The surface of guanyl-specific ribonuclease Sa3 covered by this nanobody consisted of short stretches of strand and their surrounding loops, where aromatic side chains lay among acidic and basic ones. All structures and binding effects described here were inferred by computation, and none was observed experimentally.

The target had the sequence: MGTVRESRLPVEARRTLVLIDKGGPFPYAKDGVVFGNFEGHLPKHRRGYYHEYTVSTPGSHDRGARRMVTGQGGEIYYTDDHYNSFRAVLR

The starting nanobody had the sequence: QVQLVESGGGLVQAGGSLRLSCGASGTIGDIEEMGWYRQASGKQRELVASIFSGGSTRYADSVKGRFTISRDNAKNTVYLQMNSLKPEDTAVYYCKAHVLFPRESNPYWGQGTQVTVSS

Here is the predicted structure of the unmutated complex.
């Protein structure tokens, strides 16, 4: 799995990280729902281990394809292709 | 439970056109994204095109300008218009839907439809 430094993320992704660190409030109703990892792109863990958050796409009227996914161990993953691939976020 | 049914695949000459359809049925959360992936023999499954409920689209570079995705939200149906088909487009085409439930989101896949483009 590739990596990306937090400082190299888009500004919208960095804003999402700030909200995650604070525990919200989140701008999208589905922010914080369970990410099931059913396709196994992330390390295997029990259901409920991963949660997902929207990274807003400038100019979009919908949630777009960008997401932050967090793990219970403090892991952070970023996808810009709607869960098809991820990079681990280095803080 | 969500079920996806693809149709419209088949055999076509290079330069020809096909239109794929995929309908979603069953007990349904909000379908955030629907789209098409393809898998050629011996290759990884790859995104072809997808469309979000708000109308945003994504296309693989290899199909831009030739393929058009569209969606009928009232029917939970996605369409892929494939023009100027090339032998390289030969693959099994799978419909995918990403569904939002109150507490989670899940992907669902169709069974696939074969598209074969002869030279």
């Amino acid at each position: 799995m590739g990596t990306v430094r937090e400082s190299r993320l888009p500004v919208e992704a960095r804003r999402t990280l700030v909200l995650i660190d604070k525990g919200g409030p989140f701008p999208y109703a589905k922010d914080g729902v369970v990410f099931g990892n059913f396709e196994g792109h992330l390390p295997k863990h029990r259901r409920g281990y991963y949660h997902e958050y929207t990274v807003s796409t400038p100019g979009s009227h919908d949630r777009g394809a960008r997401r932050m996914v967090t793990g219970q161990g403090g892991e952070i993953y970023y996808t810009d292709d709607h869960y098809n691939s991820f990079r681990a976020v280095l803080r | 439970q969500v079920q996806l049914v693809e149709s419209g695949g088949g055999l076509v000459q290079a330069g020809g056109s096909l239109r794929l359809s995929c309908g979603a049925s069953g007990t349904i959360g909000d379908i955030e994204e629907m789209g098409w992936y393809r898998q050629a023999s011996g290759k990884q499954r790859e995104l072809v095109a997808s469309i979000f409920s708000g109308g945003s689209t994504r296309y693989a570079d290899s199909v831009k300008g030739r393929f058009t995705i569209s969606r009928d939200n009232a029917k939970n149906t996605v369409y892929l218009q494939m023009n100027s088909l090339k032998p390289e487009d030969t693959a099994v085409y799978y419909c995918k839907a990403h569904v939002l439930f109150p507490r989670e989101s899940n992907p669902y896949w169709g069974q696939g439809t074969q598209v074969t483009v002869s030279s």

Residues were numbered sequentially along each chain, without an antibody scheme. In the binder's CDR1, Glu32 formed salt bridges with target Arg63 and Arg67, while Phe52 of CDR2 rested against target Gly64, Ala65 and His82. CDR3 reached across target Lys30, Val34, Phe38, Glu39, His82 and Tyr83. Each round applied a set of swaps to the best binder so far, termed the working design, and was judged against it.

In round 1, p.His98Arg/p.Arg103Asp was predicted to make the nanobody a much looser binder. Binder His98 had lain against target His82 and Tyr83, and Arg103 had shared a backbone hydrogen bond with target Val34. The variant could not be placed reliably, so its new contacts were unknown, and it was discarded.

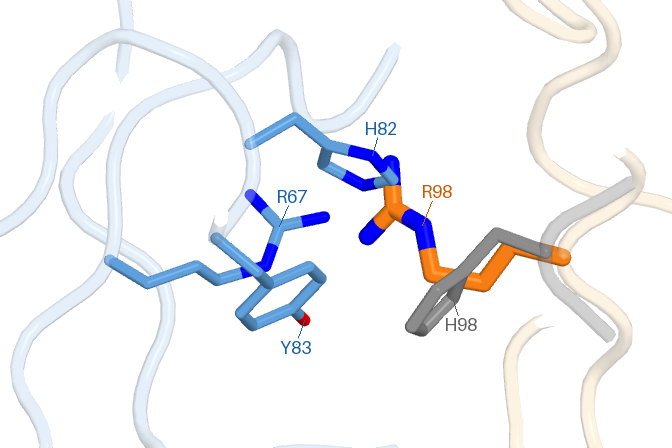
The p.His98Arg swap is overlaid on the earlier pose near target Arg67, His82 and Tyr83, with the old side chain gray, the new one orange and target residues blue. Only one of the repeated predictions is pictured each time, with dashes for its possible hydrogen bonds; some don't hold up in repeat predictions, and the text doesn't count them.

In round 2, p.Glu32Asp/p.His98Tyr/p.Leu100Ile disfavored modelled binding. All three positions kept their partners, including target Lys30 for Ile100. Binder Asp30 gained a salt bridge to that lysine as Phe101 lost its backbone hydrogen bond to it, and the CDR2 backbone gained bonds to target Asp62. These contacts did not explain the decline, and the swaps were not kept.

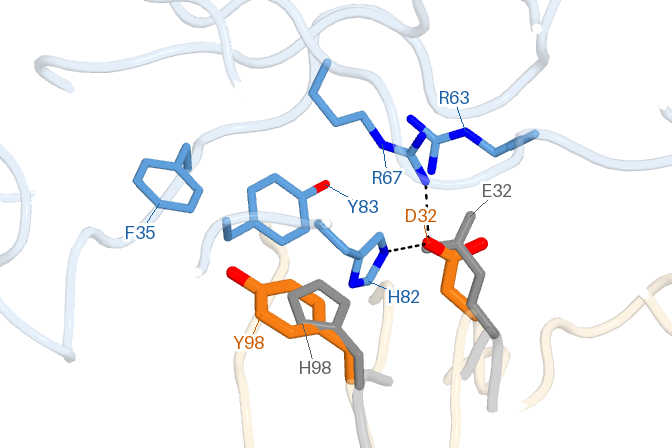
The p.Glu32Asp/p.His98Tyr swaps are shown with target Phe35, Arg63, Arg67, His82 and Tyr83.

Round 3 introduced p.Glu33Thr/p.Lys96Pro/p.Asn106Gln: a large predicted impairment. Binder Glu33 had hydrogen-bonded to target His82, Lys96 had paired with target Glu39, and Asn106 had touched target Phe38. No dependable complex emerged. Proline cannot supply the salt bridge and may have distorted the base of CDR3, although its effect was not isolated.

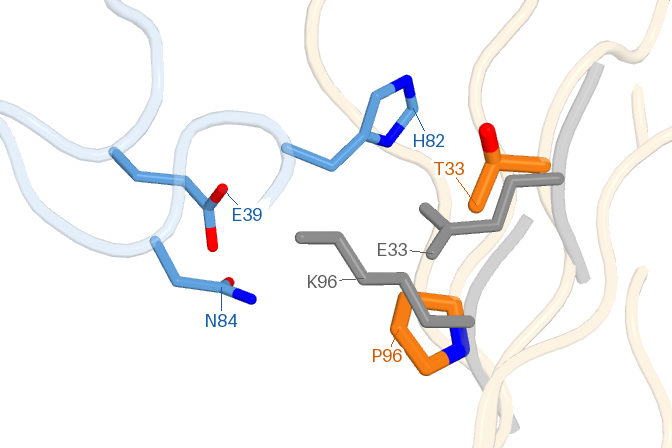
The p.Glu33Thr/p.Lys96Pro swaps are overlaid on the earlier pose near target Glu39, His82 and Asn84.

After p.Glu32Ala/p.Arg58His in round 4, the computed affinity was much lower. The binding geometry became uncertain. Alanine lacked the charge with which Glu32 had engaged target Arg63 and Arg67, and histidine may have been too short to replace the hydrogen bond from Arg58 to the backbone of target Asp81.

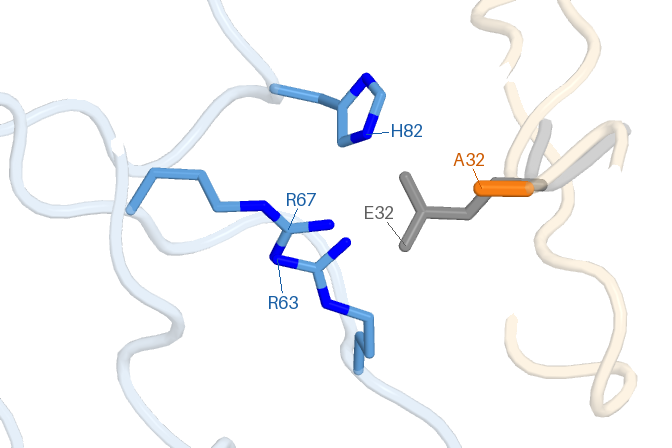
The p.Glu32Ala swap is shown with target Arg63, Arg67 and His82.

In the presence of p.Arg103Tyr/p.Asn106Tyr, in round 5, predicted binding appeared essentially unaffected. Binder Tyr103 preserved the backbone bond to target Val34, which needs no particular side chain, and Tyr106 took over the contact with target Phe38. The working design was left unchanged.

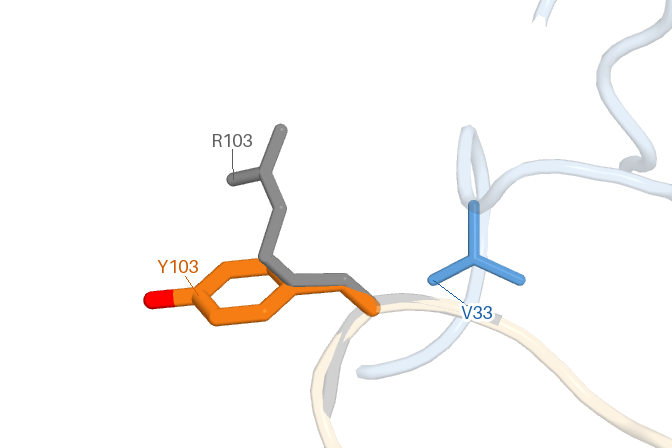
The p.Arg103Tyr swap is shown with target Val33.

In round 6, p.Arg58Phe/p.Phe101Tyr was expected to give a looser binder. Tyr101 retained the backbone hydrogen bond to target Lys30. Phe58, however, found no lasting partner where arginine had touched target Ala65 and bonded to target Asp81, suggesting that a rigid ring fitted this site poorly.

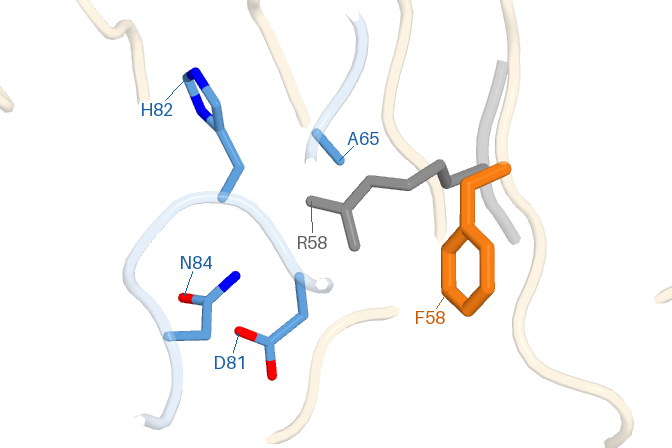
The p.Arg58Phe swap is shown with target Ala65, Asp81, His82 and Asn84.

In round 7, p.Ser56Thr/p.Pro107Asp strongly disfavored predicted binding. Binder Ser56 had hydrogen-bonded to target Asp62, and Pro107 had rested on target Phe38 and Glu39. The variant's position was unresolved, but an aspartate beside that glutamate would plausibly have been repelled.

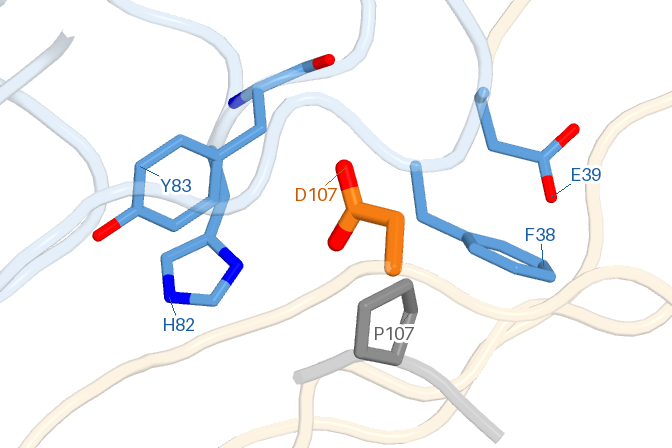
The p.Pro107Asp swap is shown with target Phe38, Glu39, His82 and Tyr83.

Round 8 introduced p.Glu32Asp/p.His98Tyr/p.Pro102Asn: a large predicted improvement. Binder Asp32 kept the salt bridges to target Arg63 and Arg67, though not the hydrogen bond to His82, and Tyr98 stayed against target His82 and Tyr83. Pro102 had only grazed target Lys30 and Val33, and Asn102 made no persistent contact. Elsewhere, binder Gly55 and Ser56 gained hydrogen bonds to target Asp62 and Ser60, respectively, while target Lys30 met binder Asp30 and lost its bond to binder Phe101.

This variant differed from that of round 2 only in having Leu100 and Asn102. Removing the proline may have let CDR3 settle more comfortably, although direct contacts did not account for the gain. All three swaps entered the working design.

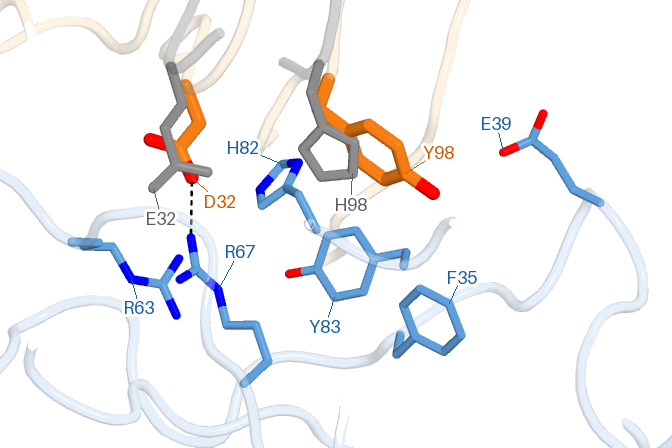
The p.Glu32Asp/p.His98Tyr swaps are shown with target Phe35, Glu39, Arg63, Arg67, His82 and Tyr83.

After p.Lys96Gly/p.Arg103Asp in round 9, the modelled affinity was far lower. Glycine removed the partner of target Glu39, and aspartate replaced a long side chain that now lay against target Val33. Either loss could have mattered, and no trustworthy structure was available to distinguish them.

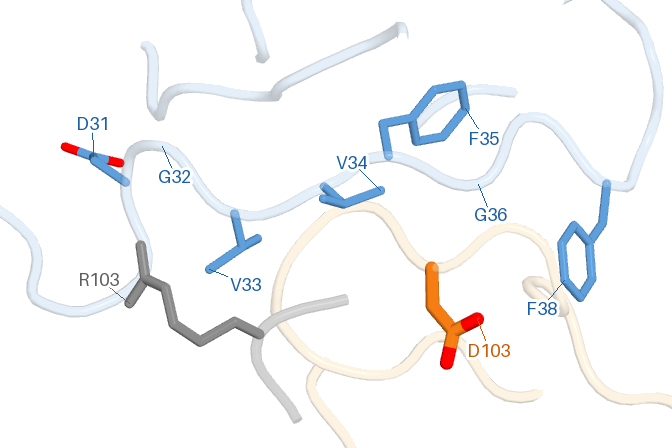
The p.Arg103Asp swap is overlaid on the earlier pose near target Asp31 to Gly36 and Phe38.

With p.Arg58Lys/p.Tyr98Arg/p.Arg103Asp in round 10, computed binding appeared greatly diminished. The replaced residues had engaged target Asp81, the His82 and Tyr83 pair, and Val33 and Val34, respectively. As in round 1, a binder combining Arg98 with Asp103 could not be positioned with any certainty.

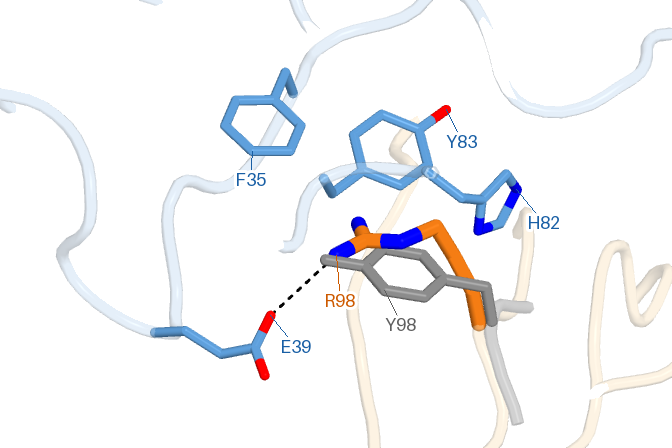
The p.Tyr98Arg swap is shown with target Phe35, Glu39, His82 and Tyr83.

In round 11, p.Arg58Asp/p.Asn106Arg was predicted to loosen binding considerably. Position 58 lost its hydrogen bond to target Asp81. Binder Arg106 still touched target Phe38, as binder Glu104 now did, but it came close to target Arg47. Both swaps may therefore have introduced repulsion between like charges.

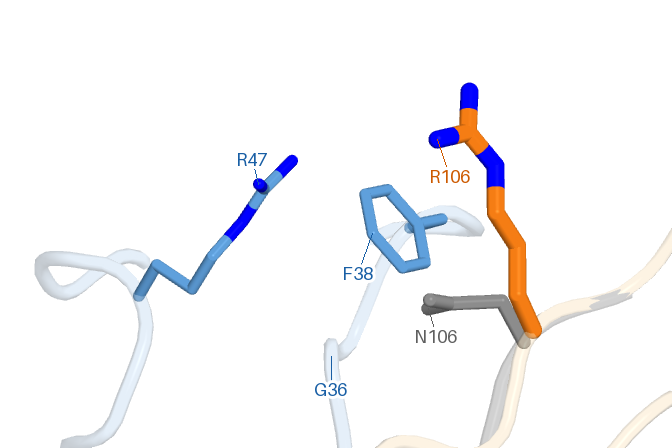
The p.Asn106Arg swap is shown with target Gly36, Phe38 and Arg47.

In round 12, p.Tyr98Thr/p.Leu100Arg weighed heavily against modelled binding. The new contacts could not be established. Threonine was probably too small to cover target His82 and Tyr83 as tyrosine had, while arginine brought positive charge to a site where leucine had nestled against target Lys30 and Val33.

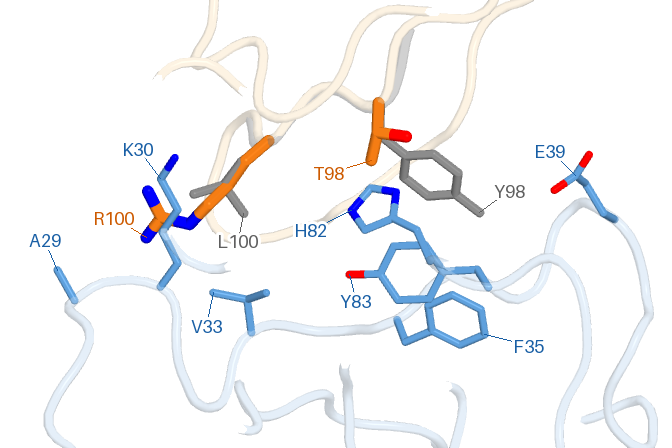
The p.Tyr98Thr/p.Leu100Arg swaps are shown with target Lys30, Val33, His82, Tyr83 and neighboring residues.

Round 13 introduced p.Gly54Ala/p.Arg103Pro: a large predicted impairment. Both original residues had hydrogen-bonded through their backbones, Gly54 to target Asp62 and Arg103 to target Val34. Proline lacks an amide hydrogen and alanine allows fewer conformations than glycine, so either might explain why no convincing complex was found.

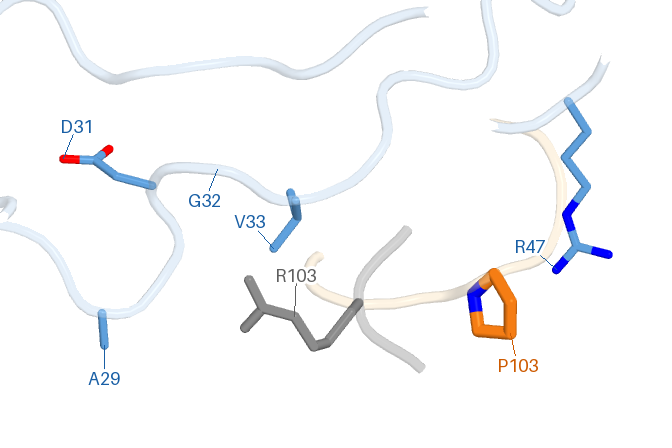
The p.Arg103Pro swap is overlaid on the earlier pose near target Ala29, Asp31, Gly32, Val33 and Arg47.

After p.Tyr98Arg/p.Leu100Arg/p.Pro107Trp in round 14, the expected affinity was much lower. The binder's placement was again doubtful. Arginines replaced the ring on target His82 and Tyr83 and the leucine beside target Lys30, and tryptophan may have crowded the site where proline had met target Glu39.

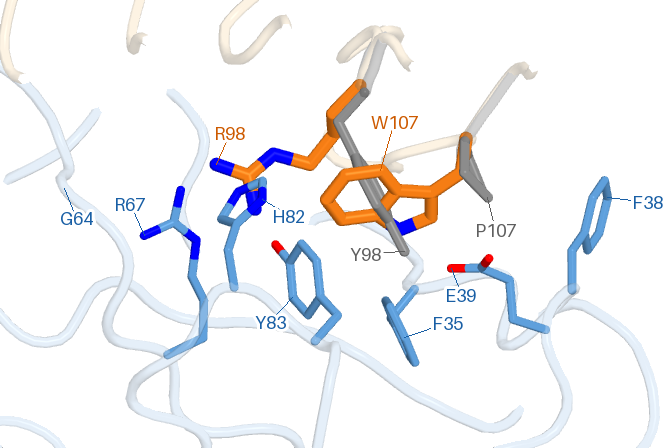
The p.Tyr98Arg/p.Pro107Trp swaps are overlaid on the earlier pose near target residues including Phe38, Glu39, His82 and Tyr83.

In the presence of p.Gly55Asp/p.Ser56Ala, in round 15, predicted binding appeared sharply diminished. Binder Gly55 and Ser56 had both hydrogen-bonded to target Asp62, and the serine also to target Ser60, whereas their replacements merely brushed Asp62. Losing a hydroxyl while placing one carboxylate near another probably undid this network.

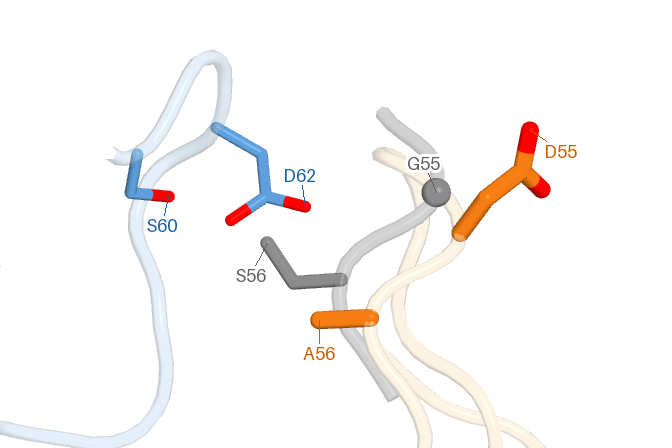
The p.Gly55Asp/p.Ser56Ala swaps are shown with target Ser60 and Asp62.

In round 16, p.Asp30Tyr/p.Asp32Leu was computed to give a far looser binder. Asp30 had adjoined target Lys30, and Asp32 had bridged target Arg63 and Arg67. No reliable arrangement was obtained, consistent with round 4 in suggesting that this basic patch needed an acidic partner.

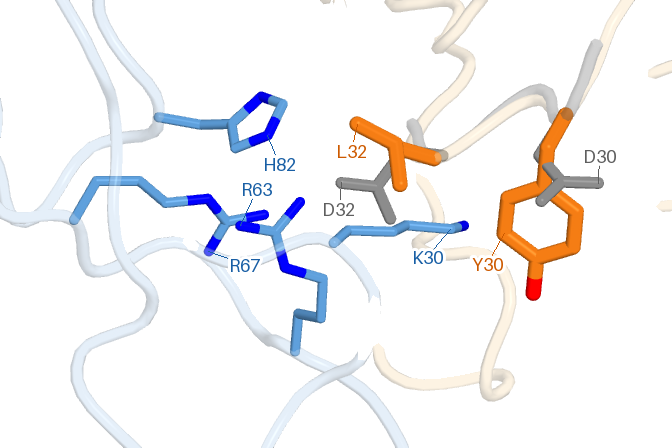
The p.Asp30Tyr/p.Asp32Leu swaps are overlaid on the earlier pose near target Lys30, Arg63, Arg67 and His82.

In round 17, p.Arg58Leu/p.Leu100Ile favored modelled binding. Leu58 exchanged arginine's hydrogen bond for packing against target Ala65 and Asp81, while Ile100 remained on target Lys30 and Val33. Binder Tyr98 also reached target Phe35, and Arg103 bonded to the backbone of target Asp31. Leucine may have fitted where phenylalanine and aspartate had not, but neither swap was tested alone. Both joined the working design.

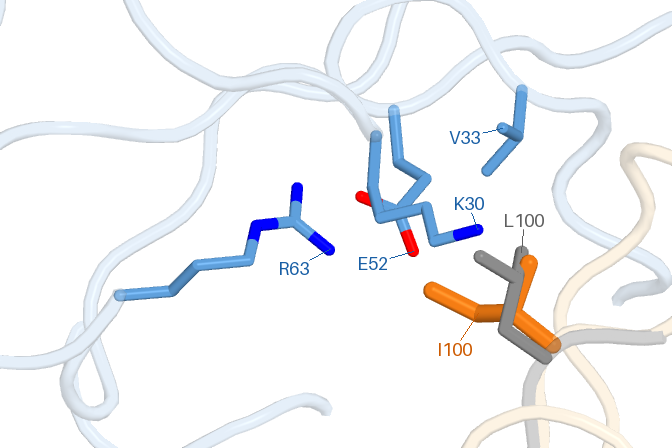
The p.Leu100Ile swap is shown with target Lys30, Val33, Glu52 and Arg63.

Round 18 introduced p.Tyr98Lys/p.Arg103Asp: a large predicted impairment. Lys98 still touched target His82 and Tyr83 but lacked tyrosine's contact with target Phe35 and hydrogen bond to target Glu39. Asp103 kept only the backbone bond to target Val34, losing arginine's hold on target Ala29, Asp31 and Val33. Target His82 switched its hydrogen bond from binder Glu33 to Asp32, and binder Ser56 and Ile100 released target Ser60 and Val33, respectively, suggesting a wider disturbance.

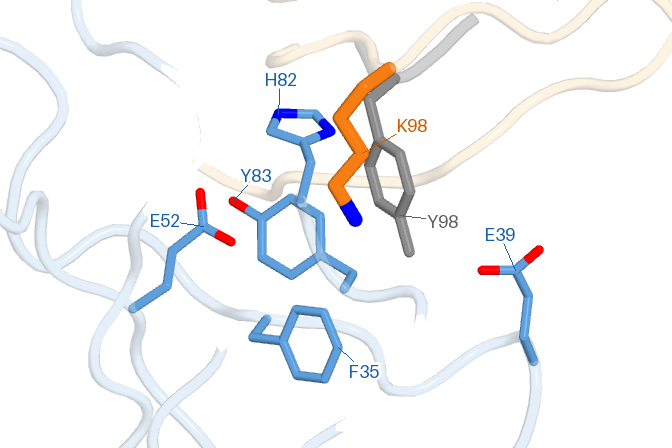
The p.Tyr98Lys swap is shown with target Phe35, Glu39, Glu52, His82 and Tyr83.

The best design overall came from round 17, carried p.Glu32Asp/p.Arg58Leu/p.His98Tyr/p.Leu100Ile/p.Pro102Asn, and was predicted to bind far better than the starting nanobody through a confidently modelled interface. Its sequence was: QVQLVESGGGLVQAGGSLRLSCGASGTIGDIDEMGWYRQASGKQRELVASIFSGGSTLYADSVKGRFTISRDNAKNTVYLQMNSLKPEDTAVYYCKAYVIFNRESNPYWGQGTQVTVSS

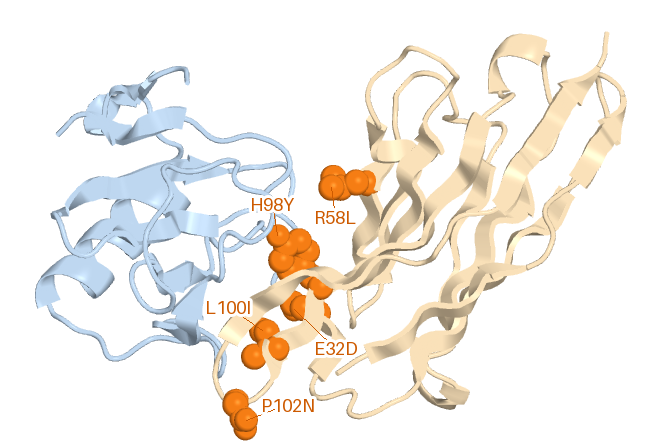
The whole final complex is shown with the target pale blue, the binder pale orange and side chains differing from the start as orange spheres.

Taken together, the predictions favored an acid at binder position 32 facing target Arg63 and Arg67, lysine at 96 opposite target Glu39, and an aromatic ring at 98 against target His82 and Tyr83. They also favored aliphatic residues at 58 and 100, a Gly-Gly-Ser segment at 54 to 56 beside target Asp62, and a large residue at 103 able to pair its backbone with target Val34. Asparagine at 102 accompanied the largest gain without a lasting contact of its own. Binder Glu33, Tyr37, Phe52, Glu104 and Ser105 supplied further contacts but were probed little or not at all.

Because swaps always came in groups, each preference remained an inference. With that reservation, the predictions argued against removing the charges at binder positions 32 and 96, against basic residues at 98, 100 or 106, against aspartate at 55, 58, 103 or 107, and against proline at 96 or 103.